# Mutating a nanobody against a DUF5615 protein

The target is a bacterial DUF5615 domain-containing protein.

Target sequence: MRLLSDENFNGNIVRGLFLRQPSLDLLRVQDVNLLHVDDPEILEWAAKNNRILLTHDRATMPDFAYERLFKNQKMSGMFVVSDRMSVRQAIDELLLIIEVTEQSEWDAKVLYLPLD

Starting nanobody, numbered sequentially along the chain: EVQLVESGGGVVQPGRSLRLSCAASGFTISSYGMHWVRQAPGKGLEWIGNIQRGGRKYYNPSLKSLVTISRDDSTNTLYLQMNSLRAEDTAIYYCAREIYEPGVIHFGMKFLDYWGKGTLVTVSS

Predicted structure:
Amino acid sequence: MRLLSDENFNGNIVRGLFLRQPSLDLLRVQDVNLLHVDDPEILEWAAKNNRILLTHDRATMPDFAYERLFKNQKMSGMFVVSDRMSVRQAIDELLLIIEVTEQSEWDAKVLYLPLD
Amino acid sequence: EVQLVESGGGVVQPGRSLRLSCAASGFTISSYGMHWVRQAPGKGLEWIGNIQRGGRKYYNPSLKSLVTISRDDSTNTLYLQMNSLRAEDTAIYYCAREIYEPGVIHFGMKFLDYWGKGTLVTVSS
């Protein structure tokens, strides 16, 4: 599963994911020169690179995802992780999703964490 | 049996406001994402917006300043408030239910499993 984290995504979650799964295909926007880039441009890049976006932004990032849909532009999926989750719970739930689902299942979808 | 029944359509003068209703039965409206979609004569379907299970709302950016979606859980009813109506708002207006998947919001009309019959709004100049 190919992931992209936005600039405000909790670095402890990212580090913990790599500790548990060193082969994880996760890029950060910092790693691909997307710092200080507007949210719509981040989503465009994620779609072009077939990456699911990891974010804590439940307020505005989903609005930009809807905007892409109305312009007939692809959206490769988004995981919105609550900033109220413990780092351990976020890592455990993200690794479960990575193990039991395939990349293509998330096309045009937003998943909210924690899982119920 | 799942049913969605729209009402409140009719002929309205330009510049006026109109509120459409969608009465749902056979399911609890607050347990699903609920959508408004319209189709103008000779045109394809146009998504207006939705209200998700948690009450979060999303709107078509071209309509966002003109419409408001709400729901009343006690009457199991979805609403569309439309303001400053124009001739181009003449359409059949549908409510539709988004398929349920725990923790997931779906982006696309292919994810709408039940539709009402529609209500016609005619904006007469």

All structures and outcomes here are a model's predictions, plausible but not checked by experiment.

## Round 1: V104A

The mutation V104A shortens a side chain in the binder's CDR3 loop, and predicted affinity falls. The valine rests against target K109, whose long hydrocarbon stem makes a good partner for a nonpolar group. With alanine, the model cannot place the binder reliably, so there are no new contacts to inspect. Probably a lone methyl group covers too little of this surface. V104 stays.

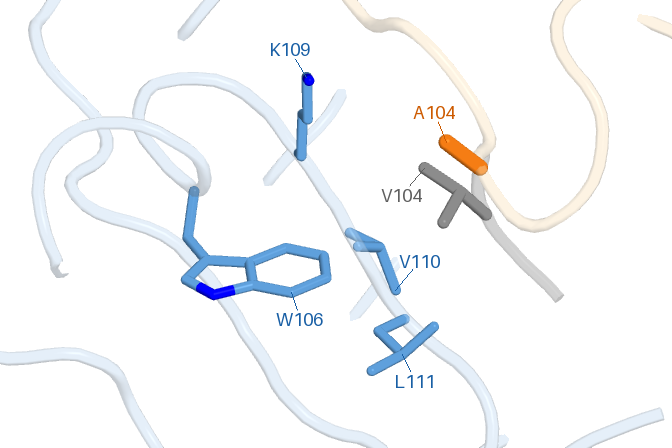
V104A beside target W106, K109, V110 and L111, with the old side chain in gray, the new one in orange and target residues in blue. In every panel, a dashed line is a polar contact in that particular model; the text goes by what most predictions agree on, which may be fewer bonds.

## Round 2: I105V

Predicted affinity rises with I105V, which removes one carbon from the next CDR3 residue. The isoleucine touches target Y66 and Y112, while its backbone hydrogen-bonds to that of V110 in a target strand. Valine keeps the backbone bond and the Y112 contact but lets go of Y66, and binder V104 now reaches target W106. The loop may be settling more comfortably along the strand. I105V is carried forward.

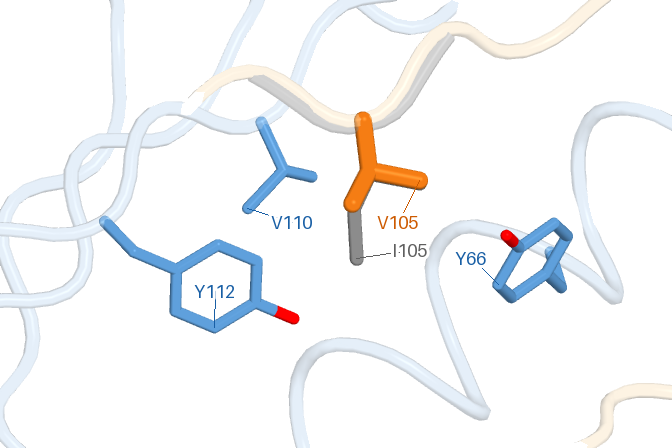
I105V with target Y66, V110 and Y112.

## Round 3: H106F

H106F exchanges one ring for another in CDR3, and predicted affinity falls sharply. The histidine lies against target K109, whereas the phenylalanine variant yields no trustworthy complex. Phenylalanine is larger and lacks histidine's polar nitrogens. Either difference could matter beside a lysine, but the contacts cannot tell us which. The histidine is retained.

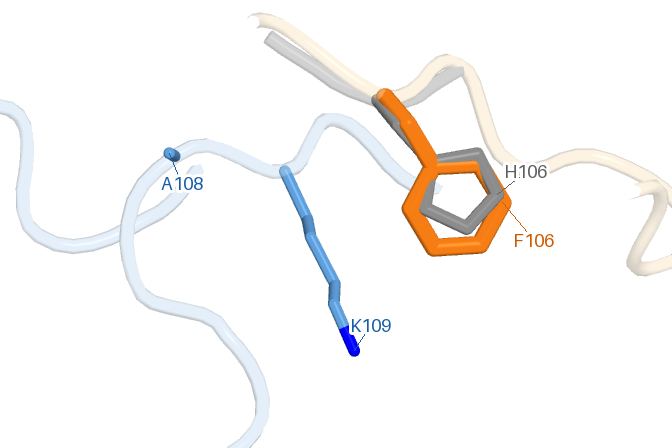
H106F next to target A108 and K109.

## Round 4: G103N

G103N gives a CDR3 glycine an amide side chain. Predicted affinity rises over the best design so far.

Glycine offers only a backbone hydrogen bond to the backbone of target Y112. Asparagine preserves it and adds side-chain hydrogen bonds to the main chain of target Y112, P114 and D116. It also bonds to the D116 side chain and nestles against L115 and D116. Elsewhere, binder Y58 meets target D63. An amide can both donate and accept hydrogen bonds, which plausibly suits the exposed backbone of the target's C-terminal tail. The mutation is kept.

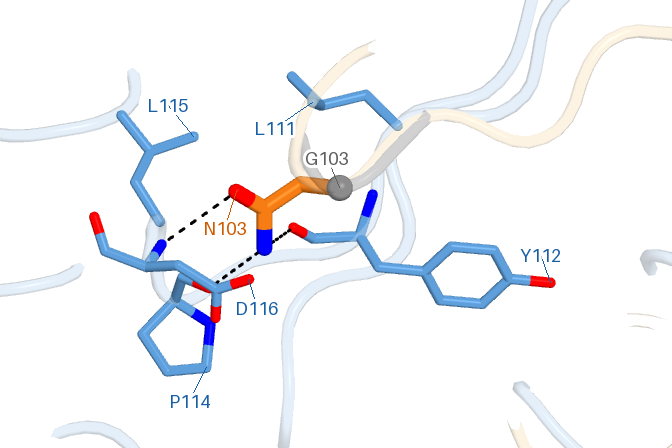
G103N among target L111, Y112, P114, L115 and D116.

## Round 5: M109Y

With M109Y in CDR3, predicted affinity is essentially unchanged. The methionine has no lasting contact with the target, while tyrosine reaches target F70. Other contacts shift too: binder Y58 trades target D63 for P62 and Y112, and binder P61 meets target E67. Binder R56, however, loses its salt bridge to target D63 and its bond to the A59 backbone. The gains and losses may simply cancel, and M109 remains.

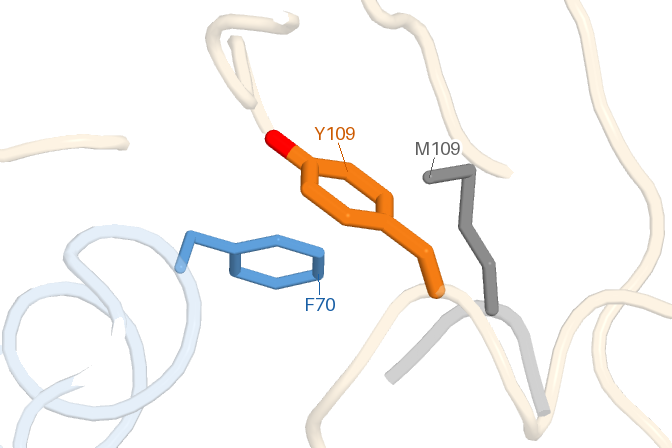
M109Y and target F70.

## Round 6: F107R

Predicted affinity falls when F107R puts a positive charge in place of a CDR3 ring. The phenylalanine sits in a largely nonpolar patch formed by target A65, Y66, L69, A108 and V110, with a backbone hydrogen bond to A108. Of these, arginine keeps only Y66, and it forms a salt bridge with target D63.

The binder also shifts. CDR3 picks up some contacts, but binder W47 and N50 part from target Y66, and binder R56 from the backbone of target R58. The salt bridge apparently cannot repay the loss of a hydrophobic anchor, and the mutation is dropped.

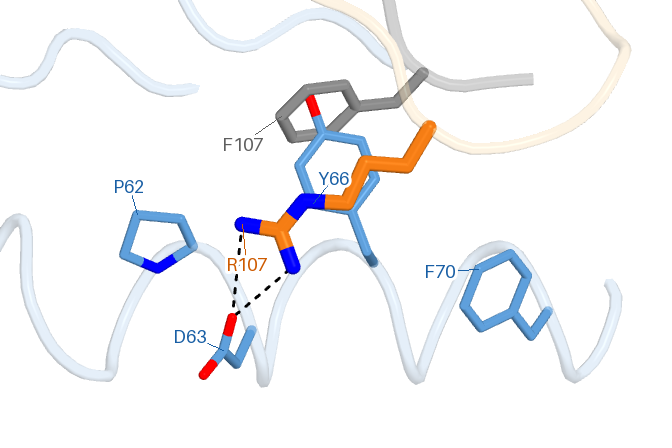
F107R, with the old binder laid onto the new pose, near target P62, D63, Y66 and F70.

## Round 7: V104Y

V104Y places an aromatic ring at CDR3 position 104, and predicted affinity falls steeply. In the best design so far, the valine is tucked against target W106 and K109. The tyrosine variant has no dependable docked structure. Since alanine also fares worse, a reasonable inference is that this site needs something close to valine's size and shape. The design keeps V104.

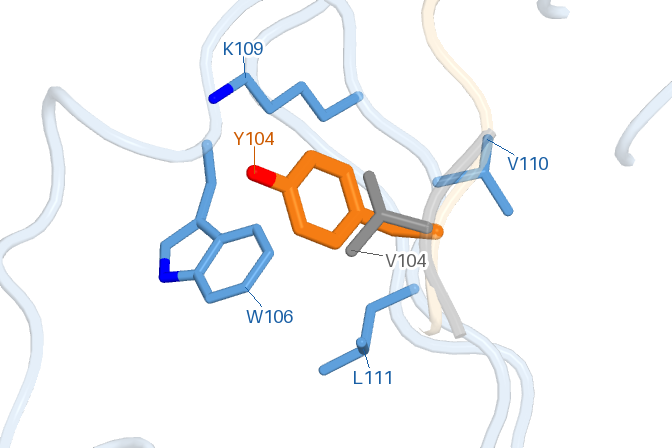
V104Y with target W106, K109, V110 and L111.

## Round 8: F107Y

Adding a hydroxyl to the CDR3 ring through F107Y leaves predicted affinity about level. Tyrosine retains the backbone bond to target A108 and the contacts with A65, Y66, A108 and V110, and it touches M75 in place of L69. The patch seems to tolerate the hydroxyl, but no new hydrogen bond appears to reward it. The mutation is not adopted.

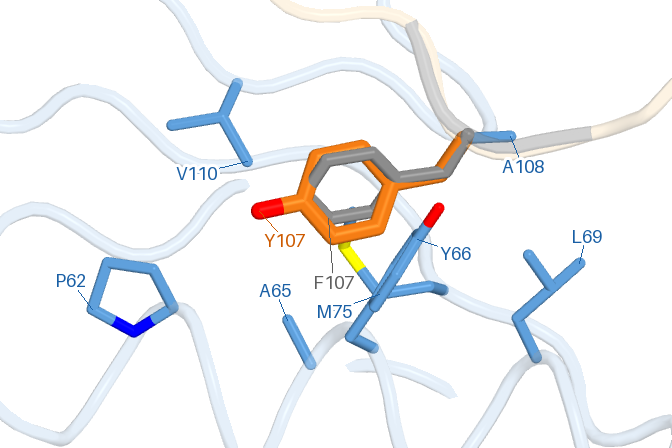
F107Y among target A65, Y66, L69, M75, A108 and V110.

## Round 9: V104W

V104W brings the largest side chain into CDR3, and the result is a large fall in predicted affinity. The model finds no convincing arrangement to replace valine's fit against target W106 and K109. As with tyrosine, the ring may crowd the target strand and disturb the backbone bonds made by binder residues 103 and 105 on either side. Valine stays.

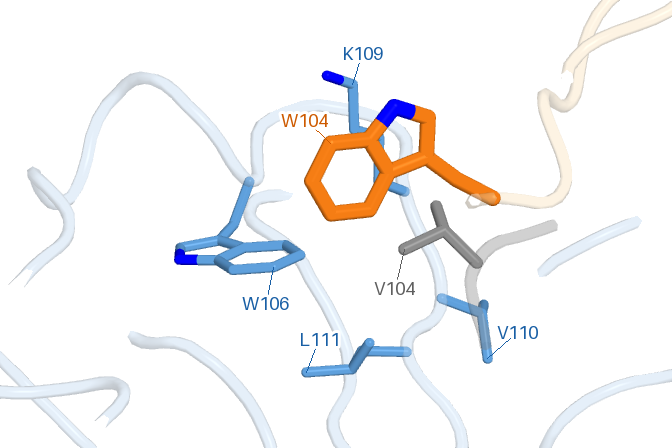
V104W beside target W106, K109, V110 and L111.

## Round 10: R56K

Predicted affinity holds steady with R56K, a swap of positive residues in CDR2. Arginine forms a salt bridge with target D63 and hydrogen-bonds to the backbone of target R58 and A59. Lysine keeps only the salt bridge, and binder N103 also loses its bond to the side chain of target D116. These hydrogen bonds seem to add little, perhaps because water can replace them. R56 is left in place.

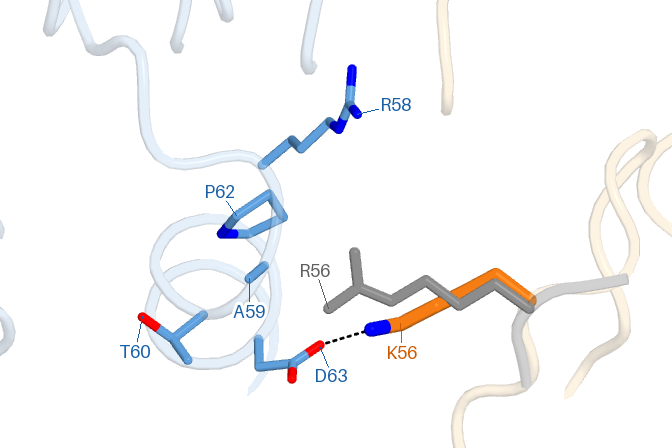
R56K near target R58, A59, T60, P62 and D63.

## Round 11: N50P

N50P introduces a proline at the start of CDR2, and predicted affinity rises. The asparagine hydrogen-bonds to target Y66, whereas proline lays its nonpolar ring against that residue, and binder Q52 takes over as the hydrogen-bond partner. Binder W47 also reaches target L69 and binder Y58 bonds to target D63, although binder N103 loses its bond to the target's D116 side chain.

A tyrosine has both a greasy ring and a polar tip, and the new arrangement probably serves both. N50P joins the design.

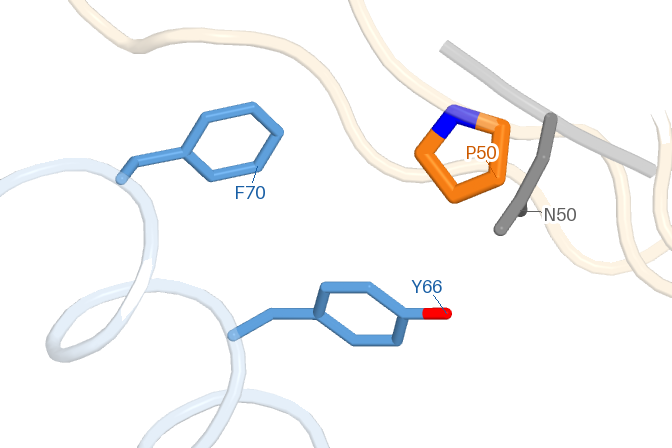
N50P with target Y66 and F70.

## Round 12: N103V

Predicted affinity falls a long way with N103V in CDR3. Valine keeps the backbone pairing with target Y112 and touches L111 and L115, but it cannot make asparagine's side-chain bonds to the tail. Binder E101 also loses its salt bridge to target K109.

The missing amide need not be the main cause. Valine branches right next to the backbone, which may strain the loop at a position that began as glycine. The asparagine is retained.

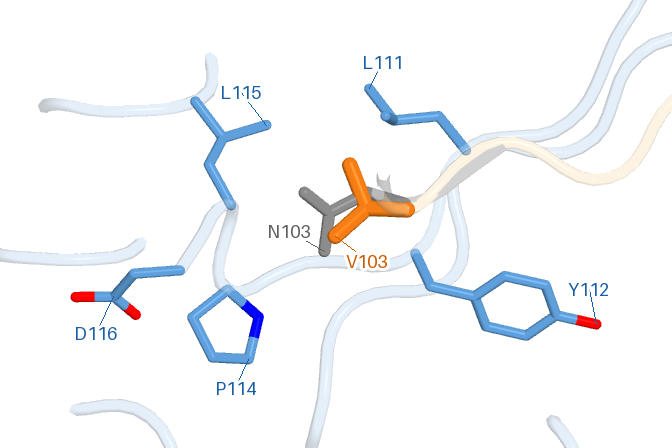
N103V beside target L111, Y112, P114, L115 and D116.

## Round 13: Q52G

Q52G removes a CDR2 side chain, and predicted affinity falls. In the best design so far, the glutamine supplies the hydrogen bond to target Y66 that binder N50 once made. Glycine makes no persistent contact. Losing that bond is the simplest explanation, though a floppier loop could contribute. Q52 stays.

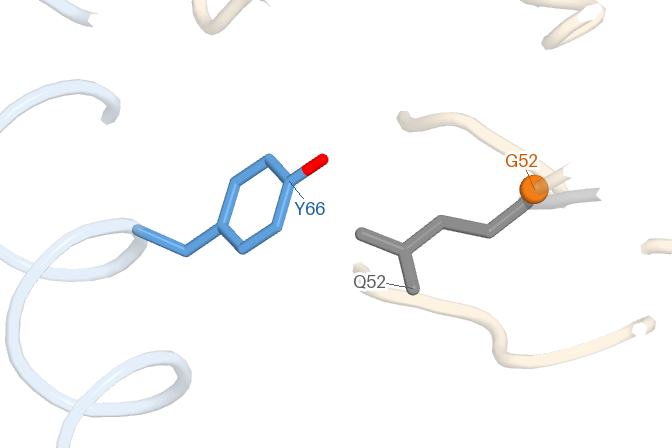
Q52G and target Y66.

## Round 14: V105Y

V105Y enlarges a CDR3 side chain with little change in predicted affinity. Like valine, tyrosine pairs its backbone with target V110 and leans on target Y112, while binder F107 slips away from target M75. Position 105 appears to have room that 104 lacks, so valine's earlier advantage over isoleucine is unlikely to be a matter of size alone. The design continues with V105.

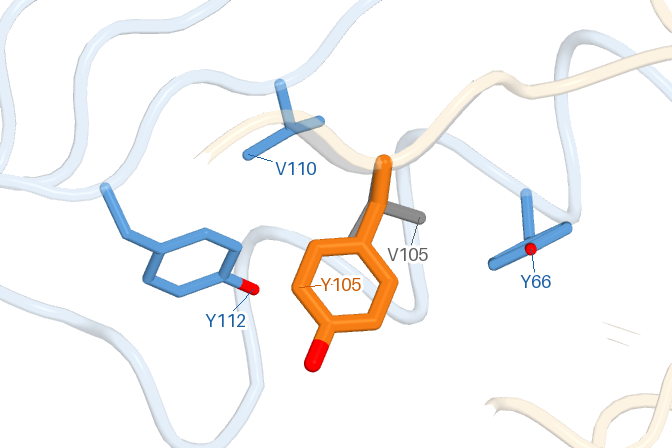
V105Y near target Y66, V110 and Y112.

## Round 15: F107L

F107L replaces the CDR3 ring with a branched aliphatic group, and predicted affinity rises substantially. Leucine keeps the backbone bond to target A108 and still fits against A65, Y66, L69 and V110. It gives up the ring's packing against target M75 and A108.

No contact is gained, so the contacts alone do not explain the improvement. Leucine may fill the nonpolar patch with less strain than a rigid, flat ring. This becomes the best design so far.

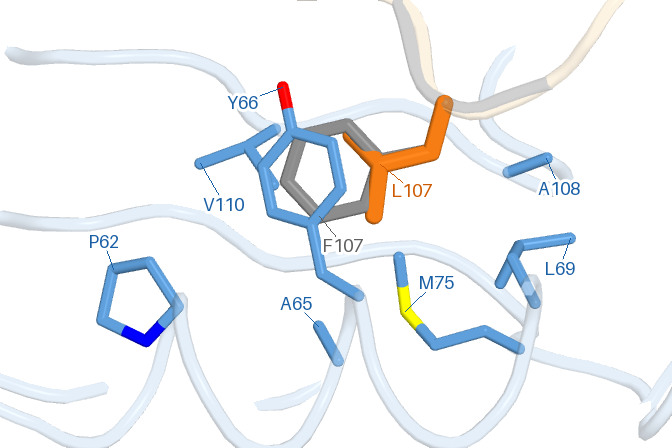
F107L among target A65, Y66, L69, M75, A108 and V110.

## Round 16: N103M

With N103M in CDR3, predicted affinity hardly moves. Methionine preserves the backbone pairing with target Y112 and lies along Y112 and L115. The amide's bonds to the tail disappear, as does the bond from binder Y58 to target D63. Nonpolar contact can apparently stand in for hydrogen bonding here, which supports the idea that valine's trouble at this position is its branched shape. N103 remains.

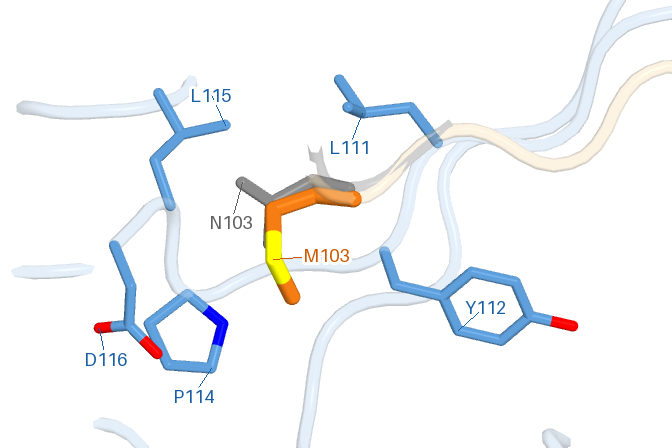
N103M with target L111, Y112, P114, L115 and D116.

## Round 17: R56V

R56V makes a charged CDR2 residue small and nonpolar, and predicted affinity stays about the same. Arginine's salt bridge to target D63 and its bonds to the R58 and A59 backbone all vanish, and valine forms nothing stable in their place. Such polar contacts may earn only about what it costs to strip water from a long side chain and hold it still. The mutation is not carried forward.

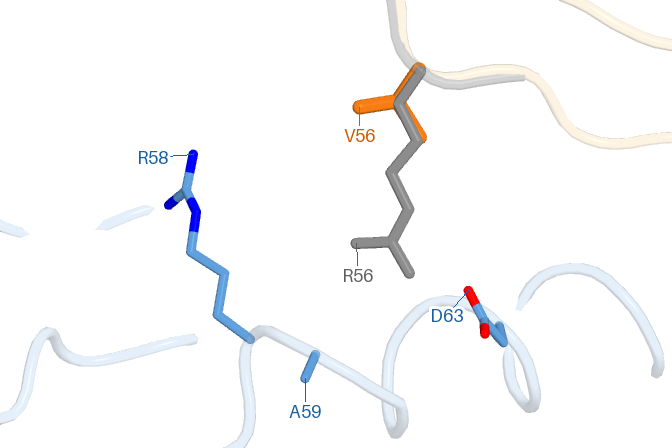
R56V near target R58, A59 and D63.

## The resulting design

The best design overall combines N50P, G103N, I105V and F107L, and its predicted affinity is far above that of the starting nanobody.

Final sequence: EVQLVESGGGVVQPGRSLRLSCAASGFTISSYGMHWVRQAPGKGLEWIGPIQRGGRKYYNPSLKSLVTISRDDSTNTLYLQMNSLRAEDTAIYYCAREIYEPNVVHLGMKFLDYWGKGTLVTVSS

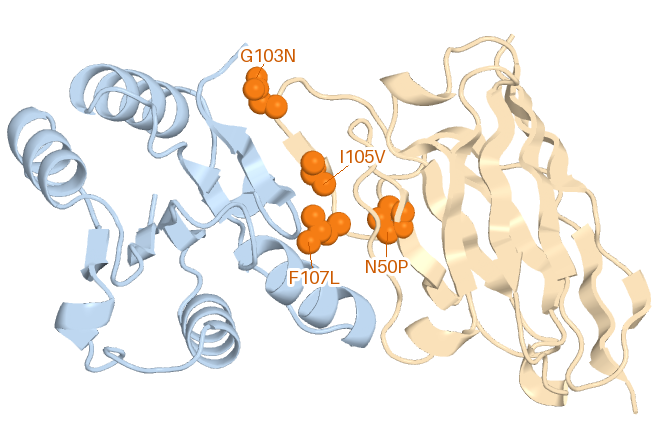
The whole final complex, with the target in pale blue, the binder in pale orange and the side chains that differ from the start as orange spheres.

## What this target wants from a binder

The predictions favor a CDR3 that runs along the target's strand, with the backbones of binder residues 103, 105 and 107 bonded to target Y112, V110 and A108. Position 107 calls for a hydrophobic side chain against target A65, Y66, L69 and V110, and leucine does much better there than phenylalanine or tyrosine. Position 103 suits asparagine or methionine, which reach the target's tail without branching beside the backbone. Position 105 accepts valine or tyrosine. Around target K109, the model prefers valine at 104 and histidine at 106, with binder E101 supplying a salt bridge.

On the target's helix, the favored arrangement surrounds Y66 with binder W47, P50 and Y58 and offers it a hydrogen bond from Q52. Binder positions 56 and 109 appear to matter little among the residues tried.

The changes the predictions argue against are alanine or a large ring at 104, phenylalanine at 106, valine at 103, arginine at 107, and removing the Q52 side chain once proline occupies position 50.